# Nanobody mutations against a Nocardia recombinase

The target was a resolvase/invertase-type recombinase catalytic domain-containing protein from Nocardia.

Target sequence: MTSPHPAARATSGVPDPYRADTRARPHRVKLPPLCYGYVRTDLIDTDRIGEFDEELALIARVQFGHELAGVFHEPPPQNCQLPPALVCLATECARAEANMILTPVGHLSGLAVARMSILDYLAAKTPAHVIEIRMTT

Starting nanobody, numbered sequentially along the chain: QVQLVETGGGLVQPGGSLRLSCTASGFTGSPKPYTWYRQAPGKQRELVAVILSLFGYINYTDSVRGRFTISRDNTKNMVYLQMNSLKPEDTAVYYCNVNRDKSWGQGTQVTVSS

Modelled complex:
Amino acid sequence: MTSPHPAARATSGVPDPYRADTRARPHRVKLPPLCYGYVRTDLIDTDRIGEFDEELALIARVQFGHELAGVFHEPPPQNCQLPPALVCLATECARAEANMILTPVGHLSGLAVARMSILDYLAAKTPAHVIEIRMTT
Amino acid sequence: QVQLVETGGGLVQPGGSLRLSCTASGFTGSPKPYTWYRQAPGKQRELVAVILSLFGYINYTDSVRGRFTISRDNTKNMVYLQMNSLKPEDTAVYYCNVNRDKSWGQGTQVTVSS
């Protein structure tokens, strides 16, 4: 009997409820390095979440030459566990071998888990470099 | 539905200046990110400048940095590209865009020639 690893991999193919895809239409065949975004919904106007995703995608392309494959939207934190969308982000970044994670400054702070512990977790679980984007005016 | 109209192009001598305008119509709501692209004859369309609304991010392609300035007037839903110290290689049709893959206008021709 093989291990239950196939079941875990099968569930990894299920759409992630926290993820919104941001990729441009696929008429371009050359793929730049991939990145993902992370956004806390309790820190933004959720009616404008699509605008946050689009602006992160532009930053990824223009400043870093990366394609933003998706943005993980963290629901308001409820307890002292690792944030669930952050865990899904880490899993996807590991699976996809993502190069970069983009997140607004402050979105990794003020959680039950300290920001440095989150950064250590992402560094341990993913090949991605975390970039915090300052929001100015 | 959104329409974008580019204006302000023309013929100018090297070292001259032009100011392009992008007028958005057909929408209300939050300010959106704007980009300027250009396409020279026989070349692919290339990004020139970007101005974001939520992040306040502004950036330029290296060939225009220091010469071009993107700006916006949110009260009029207008975006501008001030082009100074123009060079023959800046000759192109300039487009603004508000979405990554939709809603292209006719563009405005910029020709830099003696």

All structures and outcomes here were predicted rather than measured, and real binding may differ.

## CDR2 against the target helix

The first candidate had leucine in place of the binder's Phe55, whose ring lay against the target's Phe52, Glu55, Leu56, Ile59, Pro104, Ile133 and Met135. The predicted outcome for engagement of the target was a large loss. No reliable binding arrangement emerged, so new contacts could not be assigned. Leucine was probably unable to fill this broad, mostly hydrophobic pocket, and Phe55 stayed.

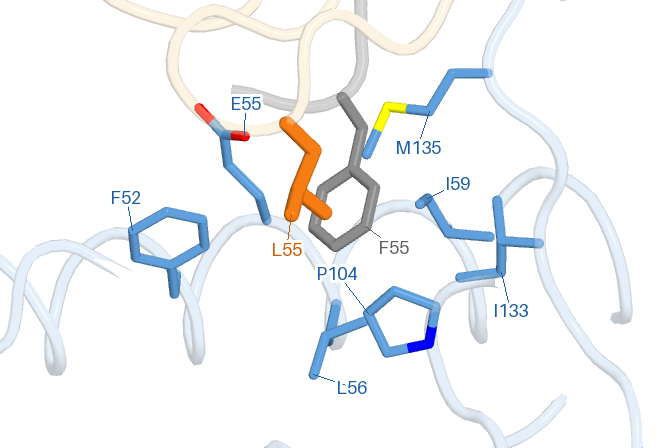
Leucine (orange) in place of Phe55 (gray), with target residues in blue, including Phe52, Ile59, Pro104 and Met135. Each close-up shows one of several predicted models, with close polar atoms joined by dashes; the discussion ignores those that don't recur across predictions.

Next came phenylalanine in place of the binder's Tyr57, which touched the target's Ile59 and hydrogen-bonded to its Gln63. Once this mutation was introduced, the nanobody became a tighter binder in the prediction, making it the best design so far. The ring lost the hydrogen bond but still touched both residues and added the target's Val62. This patch apparently suited a wholly nonpolar side chain.

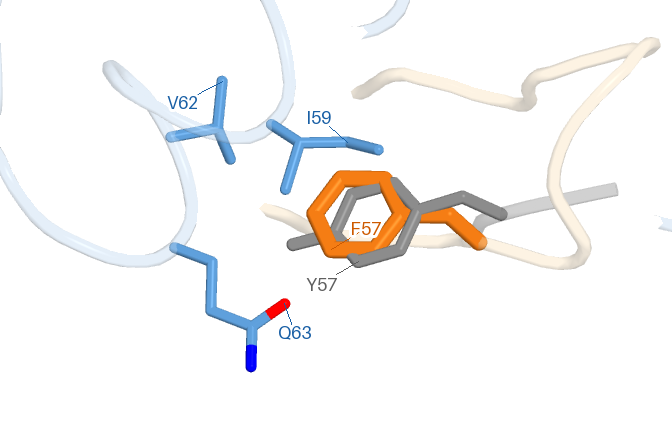
Phenylalanine in place of Tyr57, beside the target's Ile59, Val62 and Gln63.

## CDR1 and CDR2 around the target's Glu51

Arginine was tried in place of the binder's Lys32, a CDR1 residue salt-bridged to the target's Glu51. Grafting it onto the best design so far left the modelled grip about unchanged, and lysine stayed. Arginine only grazed Glu51, suggesting that the bridge contributed little.

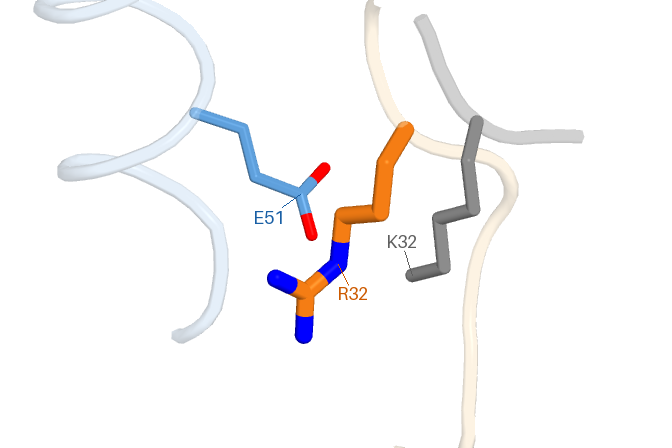
Arginine in place of Lys32, near the target's Glu51.

Arginine was also examined in place of the binder's Leu54, which rested against the target's Arg48, Glu51, Phe52 and Glu55. Predicted binding was diminished, so leucine was retained. Arginine formed a salt bridge with Glu55 and reached the target's Met135, but left Arg48 and Glu51. The binder's Ser53 and Phe55 lost their backbone hydrogen bonds to Glu55, and Phe55 lost the target's Pro104. The charge pair seemed to come at the cost of the loop's fit.

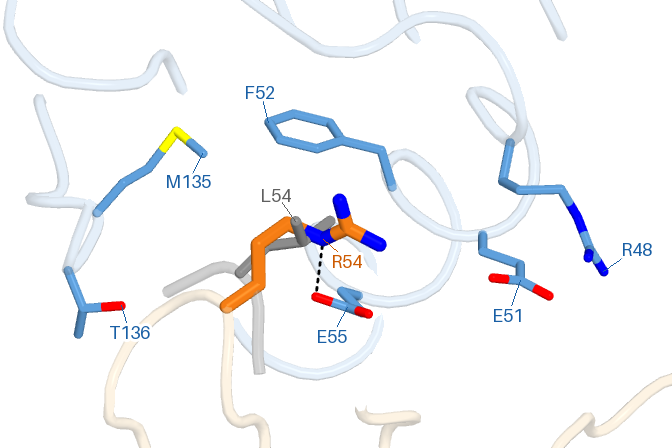
Arginine in place of Leu54, among the target's Arg48, Glu51, Phe52, Glu55 and Met135.

Another candidate carried isoleucine in place of the binder's Lys32, the partner of the target's Glu51. Given this mutation, it was expected to roughly equal the best design so far, and it was not kept. Isoleucine made no lasting target contact, again suggesting that the salt bridge was dispensable.

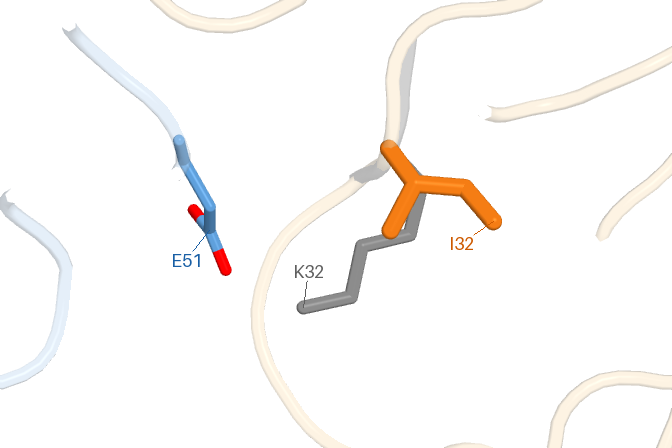
Isoleucine in place of Lys32, with the target's Glu51.

## CDR2 around the target's Glu55 and Thr136

Alanine went in place of the binder's Ser53, whose backbone hydrogen-bonded to the target's Glu55 and Thr136. Relative to the best design so far, this was predicted to favor complex formation, and it was carried forward with Phe57. Both bonds persisted, while the binder's framework residue Leu47 lost contact with the target's Val62. These contacts did not explain the gain.

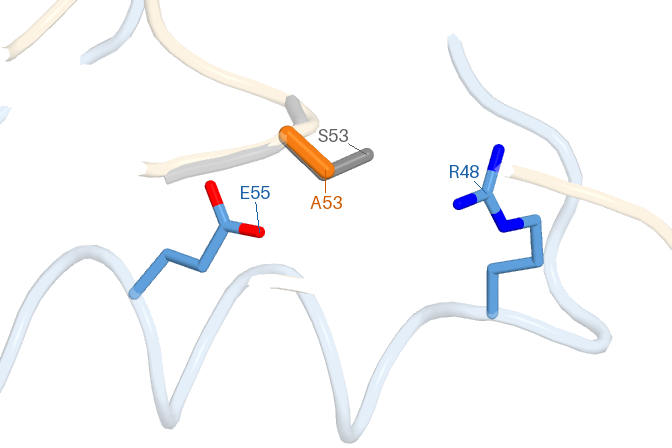
Alanine in place of Ser53, near the target's Arg48 and Glu55.

Leucine followed in place of the binder's Ala53, which held those same backbone bonds. The computed outcome for target engagement was a large loss, and alanine stayed. Only the bond to Glu55 survived at this position. The binder also lost hydrogen bonds from Ser30 to the target's Arg48 and from Gly56 to the target's Arg134, along with Phe57's contact with Val62. The extra bulk probably displaced the loop.

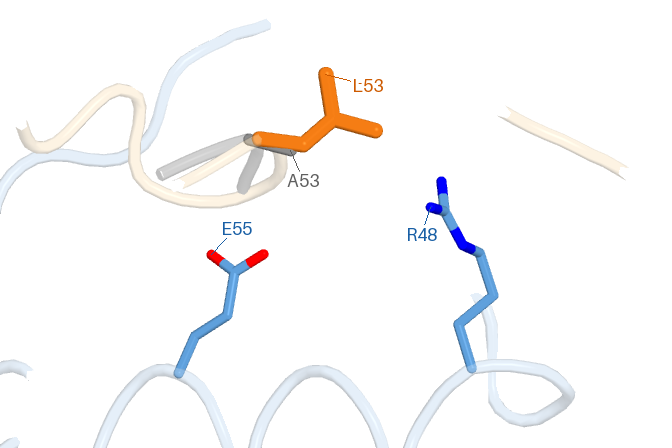
Leucine in place of Ala53, near the target's Arg48 and Glu55.

Glutamate was put in place of the binder's Leu54, whose target neighbors included Glu51, Phe52 and Glu55. With it, the nanobody became a much weaker binder in the prediction, and the mutation was dropped. The complex could not be modelled with confidence. Repulsion from the two target glutamates was a plausible cause.

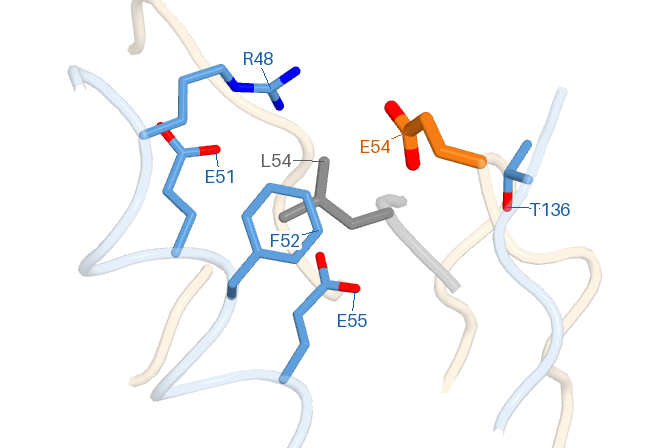
Glutamate in place of Leu54, laid onto the earlier design's pose beside the target's Arg48, Glu51, Phe52 and Glu55.

## CDR3 beside the target helix

Serine was tried in place of the binder's Asn99, which only brushed the target's Glu54. Adding it to the best design so far left the predicted grip much the same, and asparagine remained. Serine skimmed the target's Glu54 and Leu58, so this position was probably too peripheral for the exchange to matter.

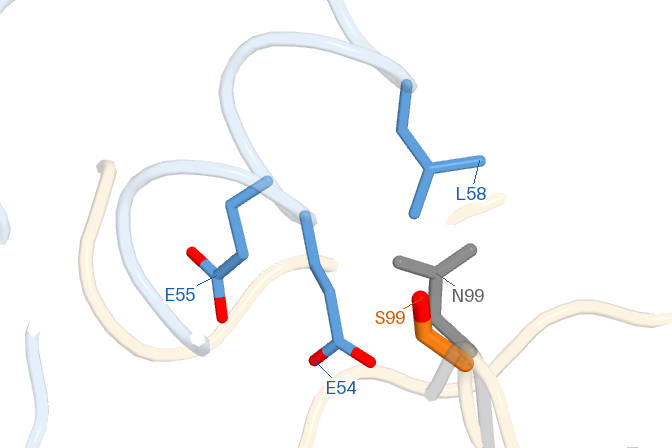
Serine in place of Asn99, near the target's Glu54, Glu55 and Leu58.

## The target's Ile59, Val62 and Gln63

Threonine was examined in place of the binder's Phe57, which covered the target's Ile59, Val62 and Gln63. Predicted binding was greatly diminished, and the mutation was discarded. Threonine scarcely reached Ile59 and Gln63, and the binder's Gly56 lost its backbone bond to the target's Arg134. The side chain was likely too short and polar for this surface.

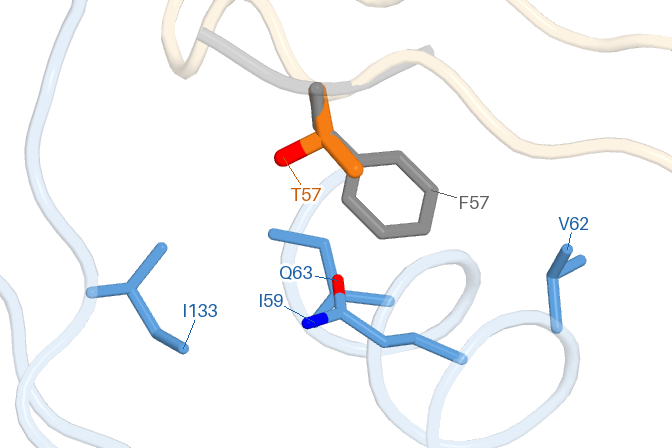
Threonine in place of Phe57, with the target's Ile59, Val62, Gln63 and Ile133.

The next candidate had leucine in place of the binder's Phe57, over the same patch. It was expected to about match the best design so far in binding, so phenylalanine stayed. Leucine held the target's Ile59 and Gln63 but not Val62, which the binder's Leu47 touched again. Hydrophobic reach seemed to matter more here than aromaticity.

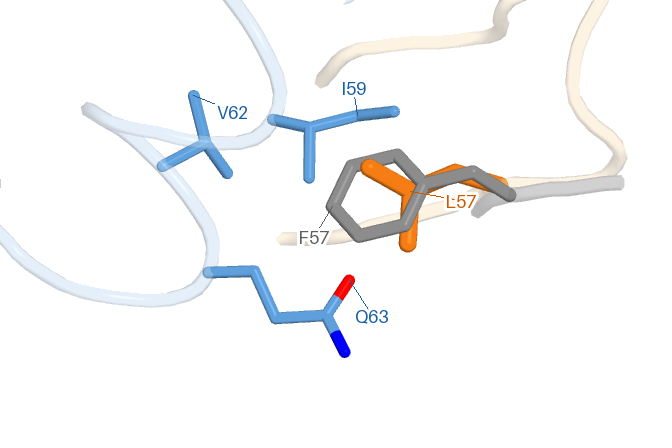
Leucine in place of Phe57, beside the target's Ile59, Val62 and Gln63.

## CDR2 between the target's helix and tail

Tyrosine went in place of the binder's Leu54, which nestled against the target's Arg48, Glu51, Phe52 and Glu55. Relative to the best design so far, it was predicted to strongly disfavor complex formation and was set aside. Tyrosine kept these contacts and added a hydrogen bond to Glu51, so the contacts did not account for the loss.

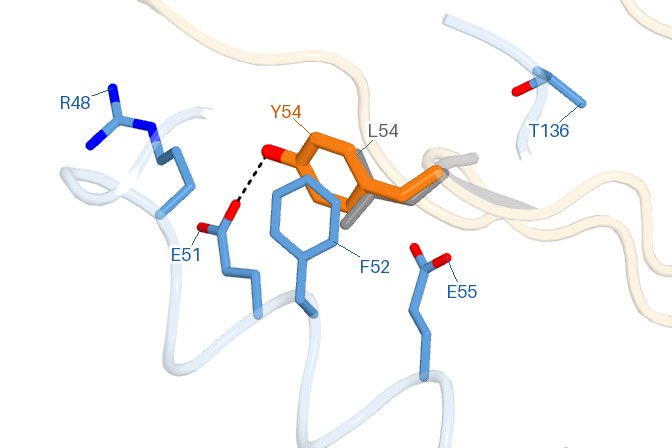
Tyrosine in place of Leu54, among the target's Arg48, Glu51, Phe52 and Glu55.

Isoleucine was then tried in place of the binder's Leu54, against the same target residues. The predicted outcome for engagement was a loss, and leucine stayed. Isoleucine preserved the local contacts, but the backbone bond between the binder's Gly56 and the target's Arg134 disappeared. Branching close to the backbone may have shifted the loop.

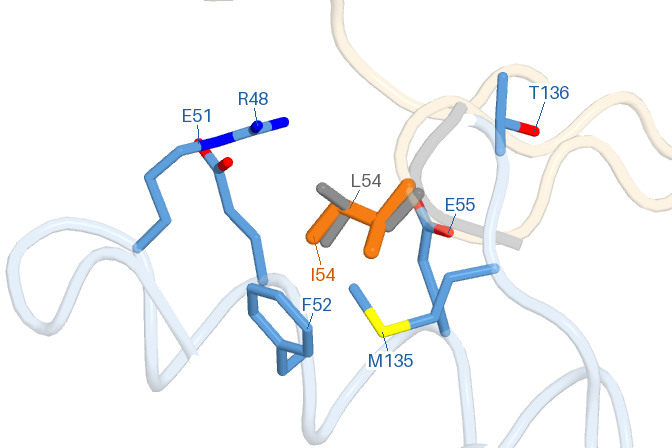
Isoleucine in place of Leu54, with the target's Arg48, Glu51, Phe52, Glu55 and Thr136.

Another candidate put tryptophan in place of the binder's Leu54, whose backbone bonded to the target's Glu55 and Thr136 while its side chain met the helix. Once it was introduced, the nanobody became a far weaker binder in the model, and leucine was again retained. Tryptophan gained a further backbone bond to Thr136 but lost the target's Glu51. Taken together, the mutations here suggested a site suited to leucine's particular size, shape and lack of charge.

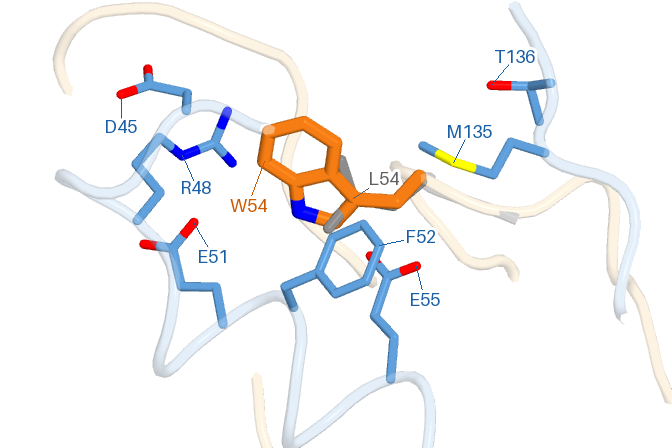
Tryptophan in place of Leu54, with the target's Asp45, Arg48, Glu51, Phe52 and Glu55.

Methionine was tried in place of the binder's Phe55, which spanned the target's pocket from Phe52 and Ile59 to Pro104 and Ile133. Grafting it onto the best design so far greatly loosened the modelled grip, and it was not kept. Methionine no longer reached Pro104 or Ile133. Its backbone bonded to the target's Thr136, but the binder's Ala53, Leu54 and Gly56 lost their bonds to that tail. New contacts from the binder's Pro31 and Leu47 did not compensate. As with leucine, the pocket appeared to need the full ring.

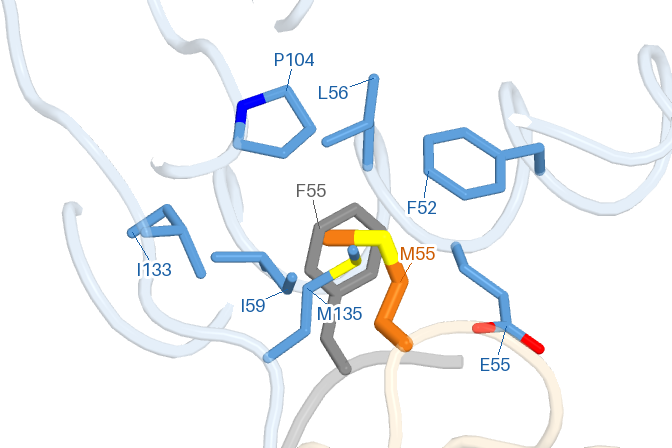
Methionine in place of Phe55, among the target's Phe52, Leu56, Ile59, Pro104, Ile133 and Met135.

Glutamate was examined in place of the binder's Gly56, which met the target's Arg134 only through a hydrogen bond between backbones. Predicted binding was enhanced, and the mutation was kept. Glutamate preserved that bond, lay against Arg134 and formed a salt bridge with it. The gain probably came from adding a complementary charge while keeping the backbone pairing.

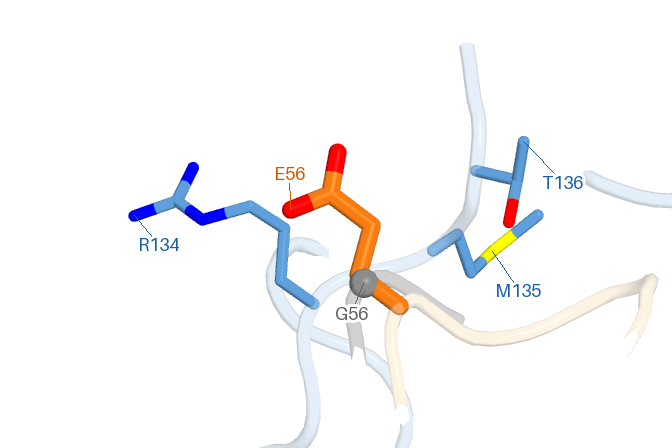
Glutamate in place of Gly56, beside the target's Arg134, Met135 and Thr136.

## The whole interface

The best design overall had alanine in place of Ser53, glutamate in place of Gly56 and phenylalanine in place of Tyr57. It was predicted to bind far better than the starting nanobody, with a confidently modelled interface.

Final sequence: QVQLVETGGGLVQPGGSLRLSCTASGFTGSPKPYTWYRQAPGKQRELVAVILALFEFINYTDSVRGRFTISRDNTKNMVYLQMNSLKPEDTAVYYCNVNRDKSWGQGTQVTVSS

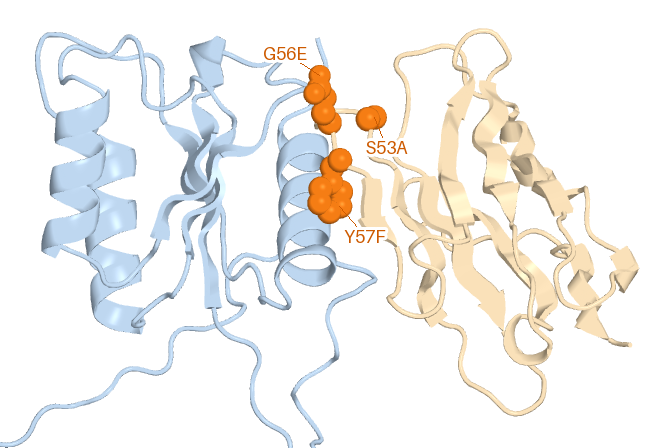
The whole final complex, with the target pale blue, the binder pale orange and the mutated side chains as orange spheres.

The predictions favored an interface carried by binder residues 52 to 57 in CDR2, with nonpolar side chains against the target helix and backbone hydrogen bonds to the target's Glu55, Arg134 and Thr136. On the binder, they favored a small alanine at 53, leucine at 54, a pocket-filling phenylalanine at 55, glutamate at 56 to pair with Arg134, and a sizeable hydrophobic residue, phenylalanine or leucine, at 57. The mutations tried at 32 and 99 made little difference. The predictions went against bulky leucine at 53, charged, aromatic or beta-branched residues at 54, leucine or methionine at 55, and short, polar threonine at 57.